Mutating a nanobody against the phosphate transport accessory protein PhoU

The target is PhoU from Pseudomonadota: MAQSHTAKAFDQELERLTNSICAMGDFAGKQFTDAVHALLHGDETLAFRVIDQDRQLDAMRRDLLASAALVIARRQPIASDLNEVLGDFKVVENLERIGDLAKNIAKRATAITSAAFPDDLVQSLVKLSSIASEQLRRALATFAAPNAEEAMAVRQHDEAIDRLHTEVFRELVSRMSTDQSQVVGYVHLLFSAKNIERIGDHATHIAEAAYWKATGHEPESERGRTDESSTFSGS

The binder starts as this 115-residue nanobody (VHH): QLQLVESGGGLVQAGGSMRLSCAASRNFDLNYIGWHRQAPGKQRELVAKILYGYIWYADSVKGRFTISRDNTKNTVYLQMNSLKVEDTAVYYCAASPGVLGDQYWGQGTQVTVSS

Predicted structure:
């Protein structure tokens, strides 16, 4: 009876952490999609809003990390319970990275003075960002409702983001060589496309944290050797 | 002690509008403020929230409901438009200083939408 009541309070704290992390994830996802929209359509007002709102995402991060640390200090969890709280910490850090990358895309939107990009290039970047945004949504869903099979499926889809990023990169380089008047704009798009690919990588890390939450084990590293080199860019 | 008191509920015809209020006794610098509802025989569900300035709505109310707050009156509002019979529920205000701070709940206000 007493242990049942203590376990109920701890479960409620874990649930509140998970729900608030998912809210942070929704916010980071919105920041990302807004940043890309501002970039591709020259919407400076939206870009400045994304940059400004990153302060609120930072505040959510600090509260969530402090709350997770307090749960560890107060409850002294072991085994799967400790793994759950450590997984929460990993997800919050990845969401902050996603928010930072979105802010950097929005900053590049404010630096572009000519936003008349070719339609097929715009559509390639929209497709890249849509795939990364969907990756994040699926990763958060598997974190909220742990499912090892779905977490692995989300992890395996990262290859599509990498391939499309490579295609966008080649397209941008080709256009720089034939349209010197837009080189600065294409450079900003090139860096932004890399940031989108990194957002996809962080979404994959969230799915890996969901797998760990569900199983107590890290996923096998088959994906990691090819993809990890693009994920760890020296930051 | 923070206390929350909901008001503004009652009977309304489908398609109508209603505004719920949640008056806080003090300390309006809460980072989480939300509206929940519980229909008869159902579990309590989140309807709308403000968390660190981020506003979220459940799909069932998106575009029809608006959450807002007025710091000068220590009050949080839920503007409900285009009401449907399935919106009938007891509506609760909830608030917290943060993710794991003490979560404060009001006593609820009944909203009944008649066809």
């Amino acid at each position: 009876m007493a242990q049942s009541h203590t376990a109920k309070a701890f479960d409620q704290e874990l649930e509140r952490l998970t729900n608030s992390i998912c809210a942070m994830g929704d916010f980071a996802g919105k920041q990302f999609t807004d940043a890309v929209h501002a970039l591709l359509h020259g919407d400076e007002t939206l870009a400045f809003r994304v940059i400004d709102q990153d302060r609120q995402l930072d505040a959510m991060r600090r509260d969530l990390l402090a709350s997770a640390a307090l749960v560890i200090a107060r409850r002294q969890p072991i085994a799967s319970d400790l793994n759950e709280v450590l997984g929460d910490f990993k997800v919050v850090e990845n969401l902050e990275r996603i928010g930072d990358l979105a802010k950097n895309i929005a900053k590049r939107a404010t630096a572009i003075t000519s936003a008349a990009f070719p339609d097929d290039l715009v559509q390639s970047l929209v497709k890249l960002s849509s795939i990364a945004s969907e990756q994040l949504r699926r990763a958060l869903a598997t974190f909220a409702a742990p499912n090892a099979e779905e977490a692995m499926a989300v992890r395996q889809h990262d290859e599509a983001i990498d391939r499309l990023h490579t295609e966008v990169f080649r397209e941008l380089v080709s256009r720089m060589s034939t349209d010197q008047s837009q080189v600065v704009g294409y450079v900003h798009l090139l860096f932004s496309a890399k940031n989108i690919e990194r957002i996809g990588d962080h979404a994959t890390h969230i799915a890996e944290a969901a797998y760990w939450k569900a199983t107590g084990h890290e996923p096998e590293s088959e994906r990691g050797r090819t993809d990890e080199s693009s994920t760890f860019s020296g930051s | 002690q923070l206390q929350l008191v909901e008001s503004g509920g009652g009977l309304v015809q489908a398609g109508g509008s209603m505004r719920l209020s949640c008056a806080a006794s003090r300390n309006f610098d809460l980072n989480y403020i939300g509206w929940h509802r519980q229909a008869p025989g159902k579990q309590r569900e989140l309807v709308a929230k403000i968390l660190y300035g981020y506003i979220w709505y459940a799909d069932s109310v998106k575009g029809r409901f608006t959450i807002s707050r007025d710091n000068t009156k220590n009050t949080v509002y839920l503007q409900m438009n285009s009401l449907k019979v399935e919106d009938t529920a007891v509506y609760y205000c909830a608030a917290s200083p943060g993710v794991l701070g003490d979560q404060y709940w009001g006593q609820g206000t009944q909203v009944t939408v008649s066809s």

The site lies on two helical stretches of PhoU. One contributes R16, L17, N19, S20, C22, A23, D26 and F27, and the other Q56, A59, M60, R62, D63, L64, A66, S67 and L70. Every structure and outcome here comes from a computer model, and none is a laboratory measurement. Residues are numbered straight along each chain, so the nanobody's numbers follow no antibody scheme. Each mutant is made from the best design so far and compared with it.

The first mutant is Y52T, in the binder's CDR2, and it is predicted to be detrimental to binding. It trades a large aromatic ring for a short, branched side chain, keeping a hydroxyl. Neither the starting design nor the mutant can be placed reliably on PhoU, so there are no contacts to explain the result. Y52 stays.

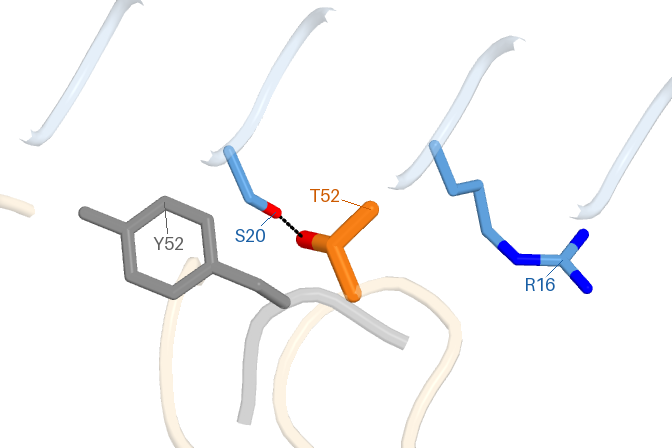
Y52T near target R16 and S20, with the old side chain in gray, the new one in orange and target residues in blue. Each close-up shows one of several predicted models, with close polar atoms joined by dashes; the text goes by what most predictions agree on, which may be fewer bonds.

Putting L100D into CDR3 is expected to loosen the binder's grip. A hydrophobic leucine gives way to a short, negatively charged side chain. The binding geometry is again uncertain both before and after, so the loss cannot be tied to any target residue, and the starting design remains the best so far.

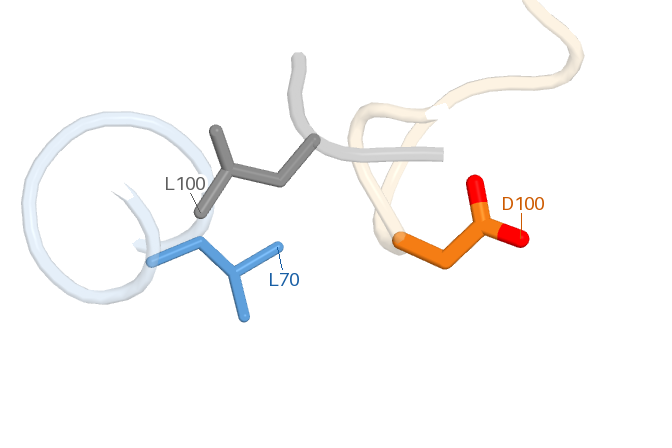
L100D, shown with target L70.

Introducing Y54D into CDR2 lowers the predicted affinity. This removes an aromatic surface and adds a charge that is costly to bury, but without a dependable model of either complex we cannot tell whether either change is responsible. The mutation is dropped.

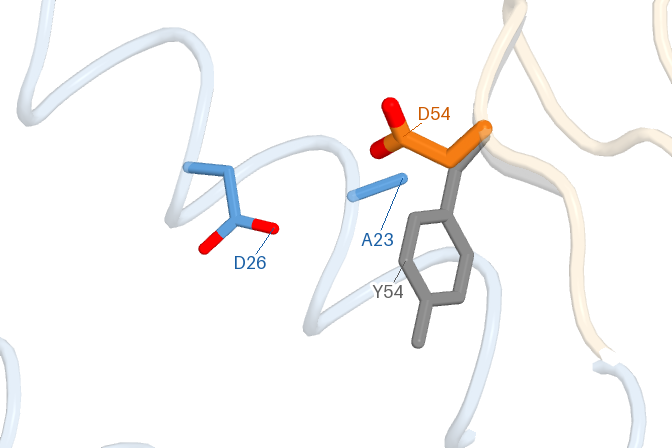
Y54D, shown with target A23 and D26.

The computed consequence of L100R is stronger binding. With leucine here the nanobody has no well-defined position on PhoU, and with arginine it settles into one. Binder R100 lies against target A66 and S67, and makes backbone hydrogen bonds to target D63 and S67. A long, positive side chain plausibly suits the neighborhood of the acidic D63, which would also fit the poorer result with aspartate. That is an inference, since backbone hydrogen bonds do not in themselves require arginine. L100R is carried forward.

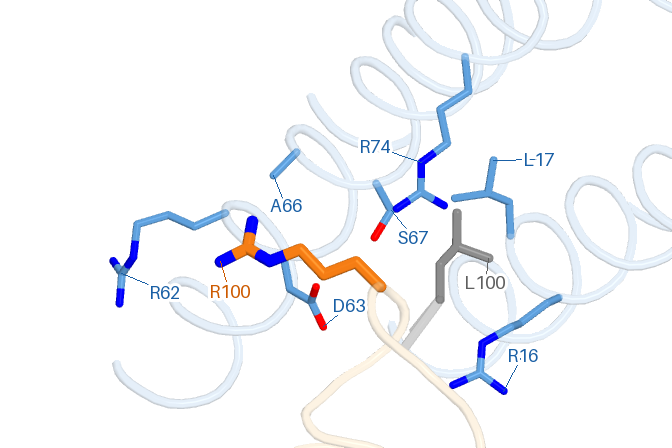
L100R among target residues including R62, D63, A66 and S67.

Applied together, Y32N in CDR1 and W56T in CDR2 are predicted to be highly detrimental. In the best design so far, binder Y32 rests against target R16, while binder W56 only grazes target D26. With both rings replaced by small polar groups, the nanobody's placement becomes uncertain. Aromatic rings often pair well with arginine, so losing Y32 is a reasonable suspect, but this double mutant cannot separate the two changes. Neither is kept.

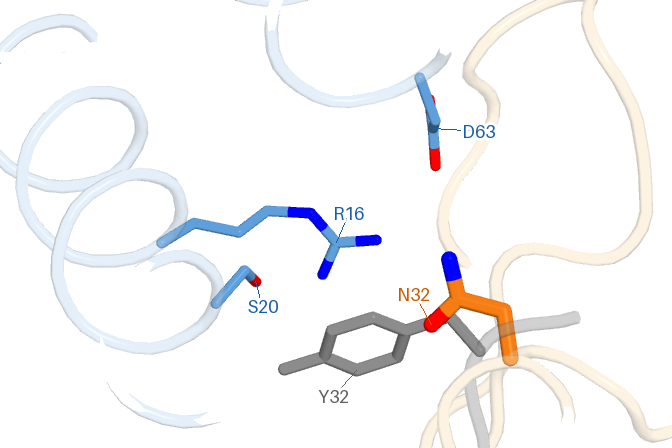
Y32N, shown with target R16, S20 and D63.

Grafting Q103W onto the best design so far greatly loosens its modelled grip. Binder Q103, in CDR3, forms a hydrogen bond with target R16, and the mutant has no reliable binding mode. Glutamine has a side-chain oxygen that can accept a hydrogen bond from arginine. Tryptophan lacks that acceptor and is much bulkier, and either difference could account for the loss. Q103 stays.

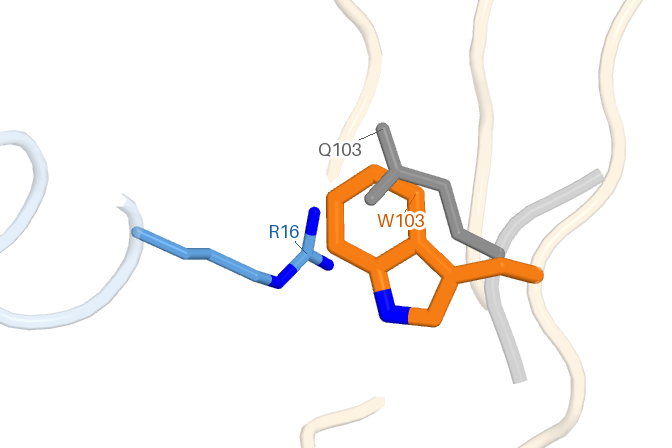
Q103W beside target R16.

Introducing L51D and Y54H into CDR2 sharply decreases the predicted affinity. Beforehand, binder L51 contacts target S20 and M60, and binder Y54 lies across target D26, F27 and M60. Afterward, no contacts can be trusted. The methionine and phenylalanine make this part of PhoU fairly hydrophobic, so it is probably a poor place for aspartate, though the histidine's share of the effect is unknown. The pair is discarded.

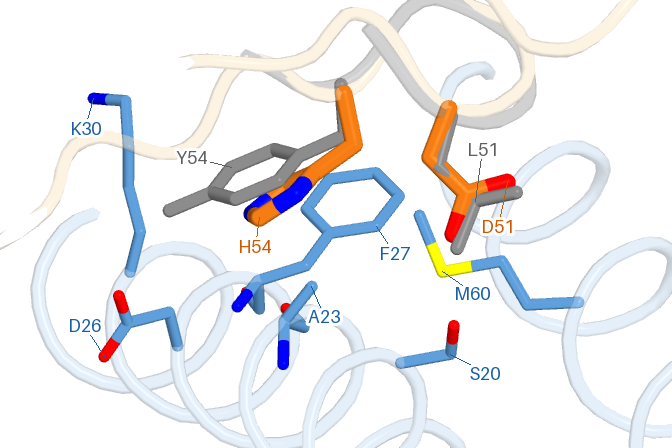
L51D and Y54H, with target residues including S20, D26, F27 and M60.

Pairing L51Y with Y54H results in stronger predicted binding. Binder Y51 keeps the leucine's contacts with target S20 and M60, reaches target L64 as well, and forms a hydrogen bond with target D63. Binder H54 gives up the old tyrosine's contacts with target F27 and M60, sitting against target A23 and D26 and forming a hydrogen bond with the latter. Elsewhere, binder Y52 loses its hydrogen bond and packing with target D63, and binder V99 also stops packing against that residue.

This mutant differs from the previous one only at position 51, so tyrosine is clearly favored over aspartate there. Its ring probably suits the hydrophobic patch while its hydroxyl partners target D63, which aspartate would tend to repel. What H54 adds by itself remains unresolved. Both mutations join R100 in the best design so far.

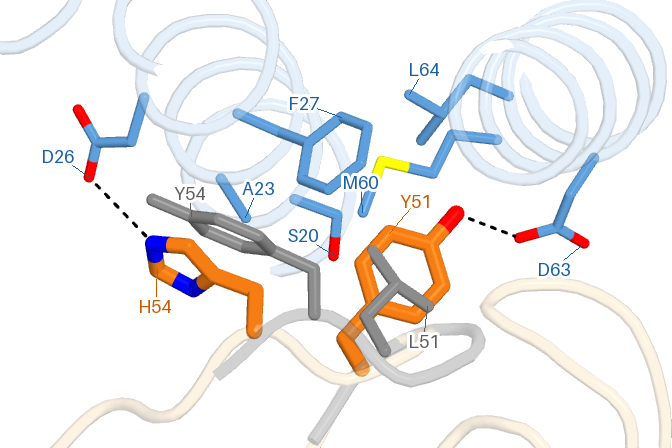
L51Y and Y54H, with target residues including S20, A23, D26, M60, D63 and L64.

In this binder, the combination of Y32D and H54Y is predicted to be very harmful to binding. It removes the binder ring that lies against target R16, along with the histidine that bonds to target D26, and the complex is no longer well defined. An earlier design docks with tyrosine at 54, which points suspicion toward Y32D, but that design also has a different residue at 51. Neither change goes forward.

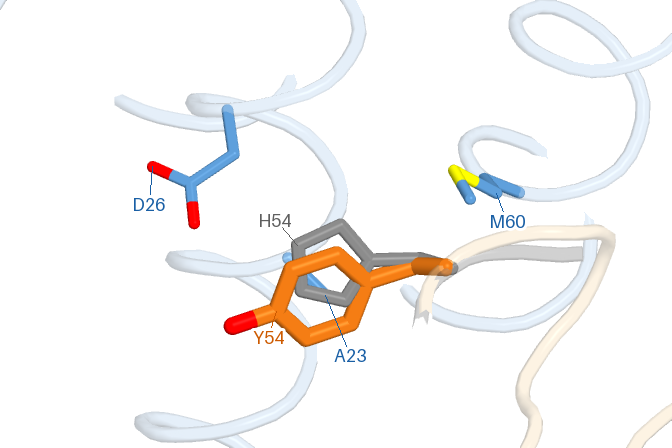
H54Y, shown with target A23, D26 and M60.

Trying Q103W again, now alongside Y51 and H54, leaves a much weaker predicted grip. Here binder Q103 makes only a glancing contact with target R16, yet replacing it still leaves the nanobody without a dependable position. A lost hydrogen bond therefore seems unlikely to be the whole explanation. Poor accommodation of the large indole ring would fit both results, and the glutamine is retained.

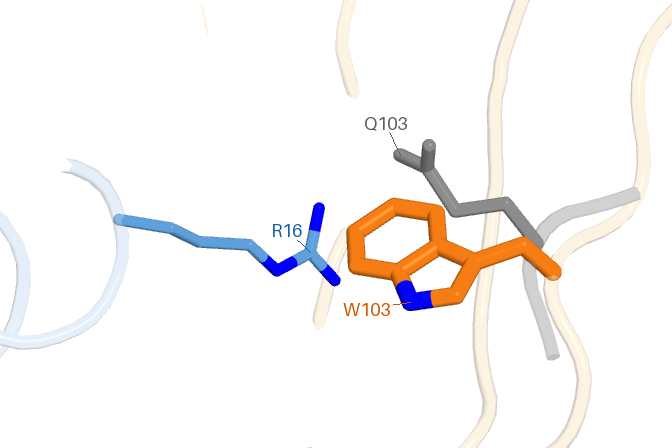
Q103W and target R16 in close-up.

Introducing Y51W with H54Y causes a large drop in computed affinity. The residues being replaced both make hydrogen bonds, binder Y51 to target D63 and binder H54 to target D26, and the mutant's own contacts are too uncertain to read. Tryptophan is wider than tyrosine and lacks its hydroxyl, while tyrosine is longer than histidine. Enlarging both may crowd the loop against the helices, although neither mutation can be blamed individually. Both are rejected.

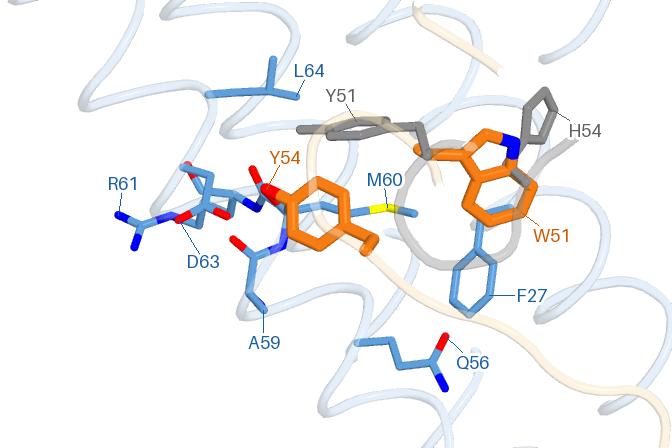
Y51W and H54Y, with target residues including F27, M60, D63 and L64.

The consequence of Y32D alone is greatly weakened binding in the prediction. The packing of binder Y32 against target R16 gives way to an interface that cannot be modelled with confidence. So this mutation does serious damage even without H54Y. An aspartate near an arginine may look like an easy salt bridge, but the short side chain may not reach, and it cannot supply the broad face of a ring. Y32 stays.

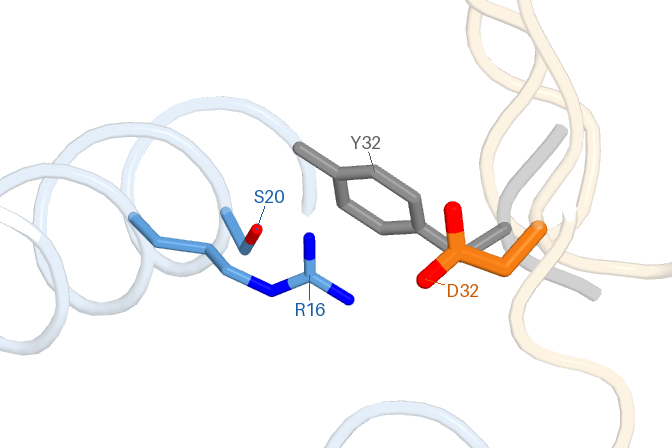
Y32D, shown with target R16 and S20.

Applied to CDR2, K49Y is predicted to be strongly detrimental. Binder K49 only brushes target N19 and S20, and the tyrosine mutant has no settled placement. Such light contacts do not explain so large a loss. One possibility is that a slim, flexible lysine fits beside these polar residues where a rigid ring cannot. The lysine is kept.

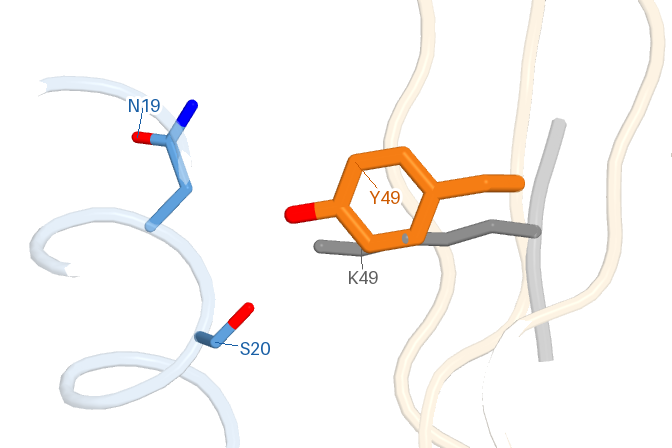
K49Y beside target N19 and S20.

Grafting W56Y onto the best design so far greatly improves its predicted grip. The tryptophan has no consistent contact with PhoU, whereas binder Y56 lies against target C22, A23 and D26. The surrounding interface adjusts too. Binder L46, in the framework, now touches target N19, binder K49 gains a hydrogen bond to that same asparagine, and binder Y52 packs against target D63 again. Binder H54 loses its contact with target A23.

The likely reading is that the smaller ring fits over the short cysteine and alanine side chains, letting this side of the nanobody seat better against the helix. As the only mutation, W56Y gets the credit, and it is carried forward.

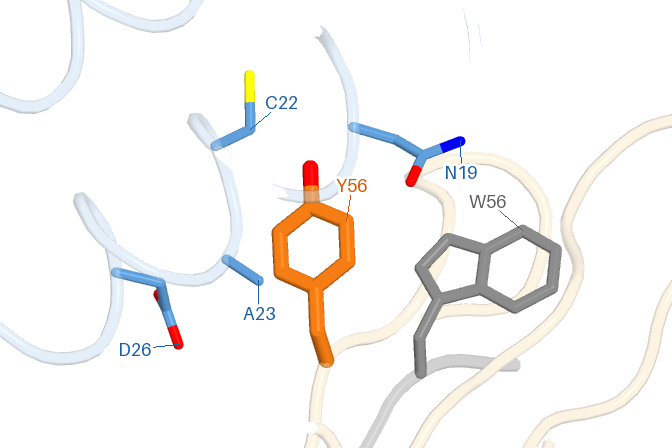
W56Y, shown with target N19, C22, A23 and D26.

Introducing K49Y and H54Y together steeply reduces the expected affinity. In the best design so far, binder K49 forms hydrogen bonds with target N19 and S20, while binder H54 bonds to target D26 and lies against target D26, F27 and M60. The double mutant has no trustworthy docking. Disrupting those polar contacts is a plausible cause, and the result agrees with K49Y alone, but it tells us little about H54Y. The pair is dropped.

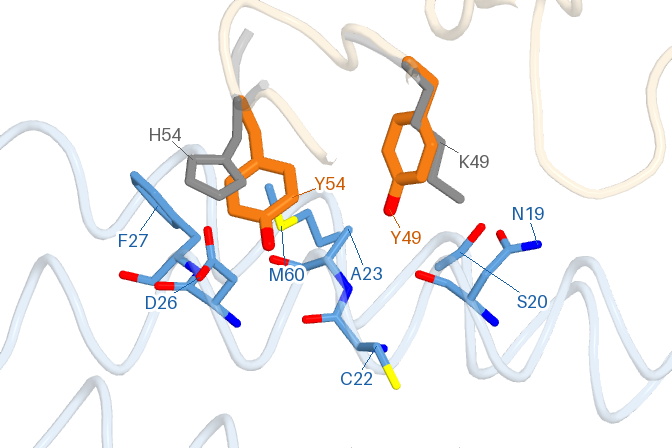
K49Y and H54Y, with target residues including N19, S20, D26, F27 and M60.

The reversion Y51L results in much weaker predicted binding. Binder Y51 contacts target S20, M60 and L64 and forms a hydrogen bond with target D63, while the leucine version cannot be positioned reliably. This isolates the value of tyrosine in the present background. Leucine is hydrophobic and allows docking in an earlier design, but it is shorter and has no hydroxyl, so reach and hydrogen bonding probably matter here. Y51 stays.

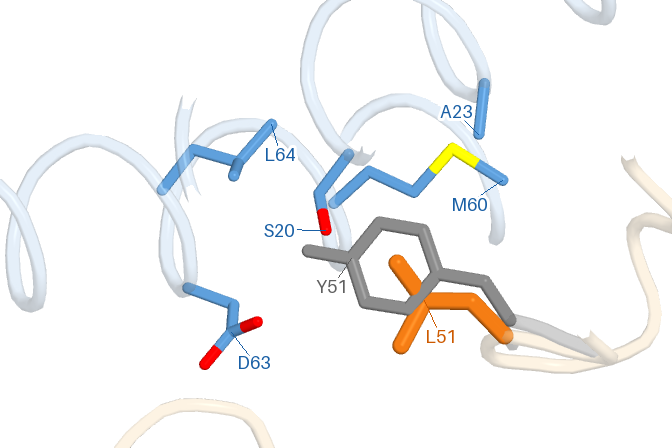
Y51L, with target residues including S20, M60, D63 and L64.

The best design overall carries L51Y, Y54H, W56Y and L100R. It is predicted to bind far better than the start, and its interface is modelled with confidence.

Its sequence is: QLQLVESGGGLVQAGGSMRLSCAASRNFDLNYIGWHRQAPGKQRELVAKIYYGHIYYADSVKGRFTISRDNTKNTVYLQMNSLKVEDTAVYYCAASPGVRGDQYWGQGTQVTVSS

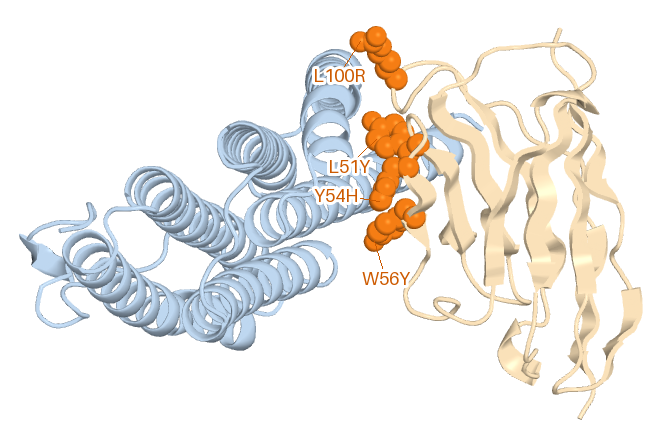
The whole final complex, with the target in pale blue, the binder in pale orange and the side chains that differ from the start as orange spheres.

For this face of PhoU, the predictions favor a CDR2 that spans both helices with medium-sized rings able to form hydrogen bonds. The clearest cases are tyrosine at binder position 51, covering target M60 and L64 while bonding to target D63, and tyrosine at 56, lying over target C22, A23 and D26. Binder Y52 adds packing against target A59, M60 and D63. Histidine at 54 is a plausible partner for target D26, though its benefit is never isolated. Next to these rings, the favored residue at 49 is lysine, which bonds to target N19 and S20, with binder L46 also touching N19.

In CDR3, the predictions favor arginine at 100, which in the final design forms a salt bridge with target D63. Binder V99 and R100 both make backbone hydrogen bonds to that aspartate, and V99 also rests against target R16, L64 and S67. Among the residues tried, target R16 is best served by the ring of binder Y32 and the amide of binder Q103.

The changes to avoid, on these predictions, are aspartate at binder positions 32, 51, 54 or 100, threonine at 52, a return to leucine at 51, tyrosine at 49, and tryptophan at 56 or 103. Extra bulk is no guarantee of a better modelled fit, even at a position that seems to be doing very little.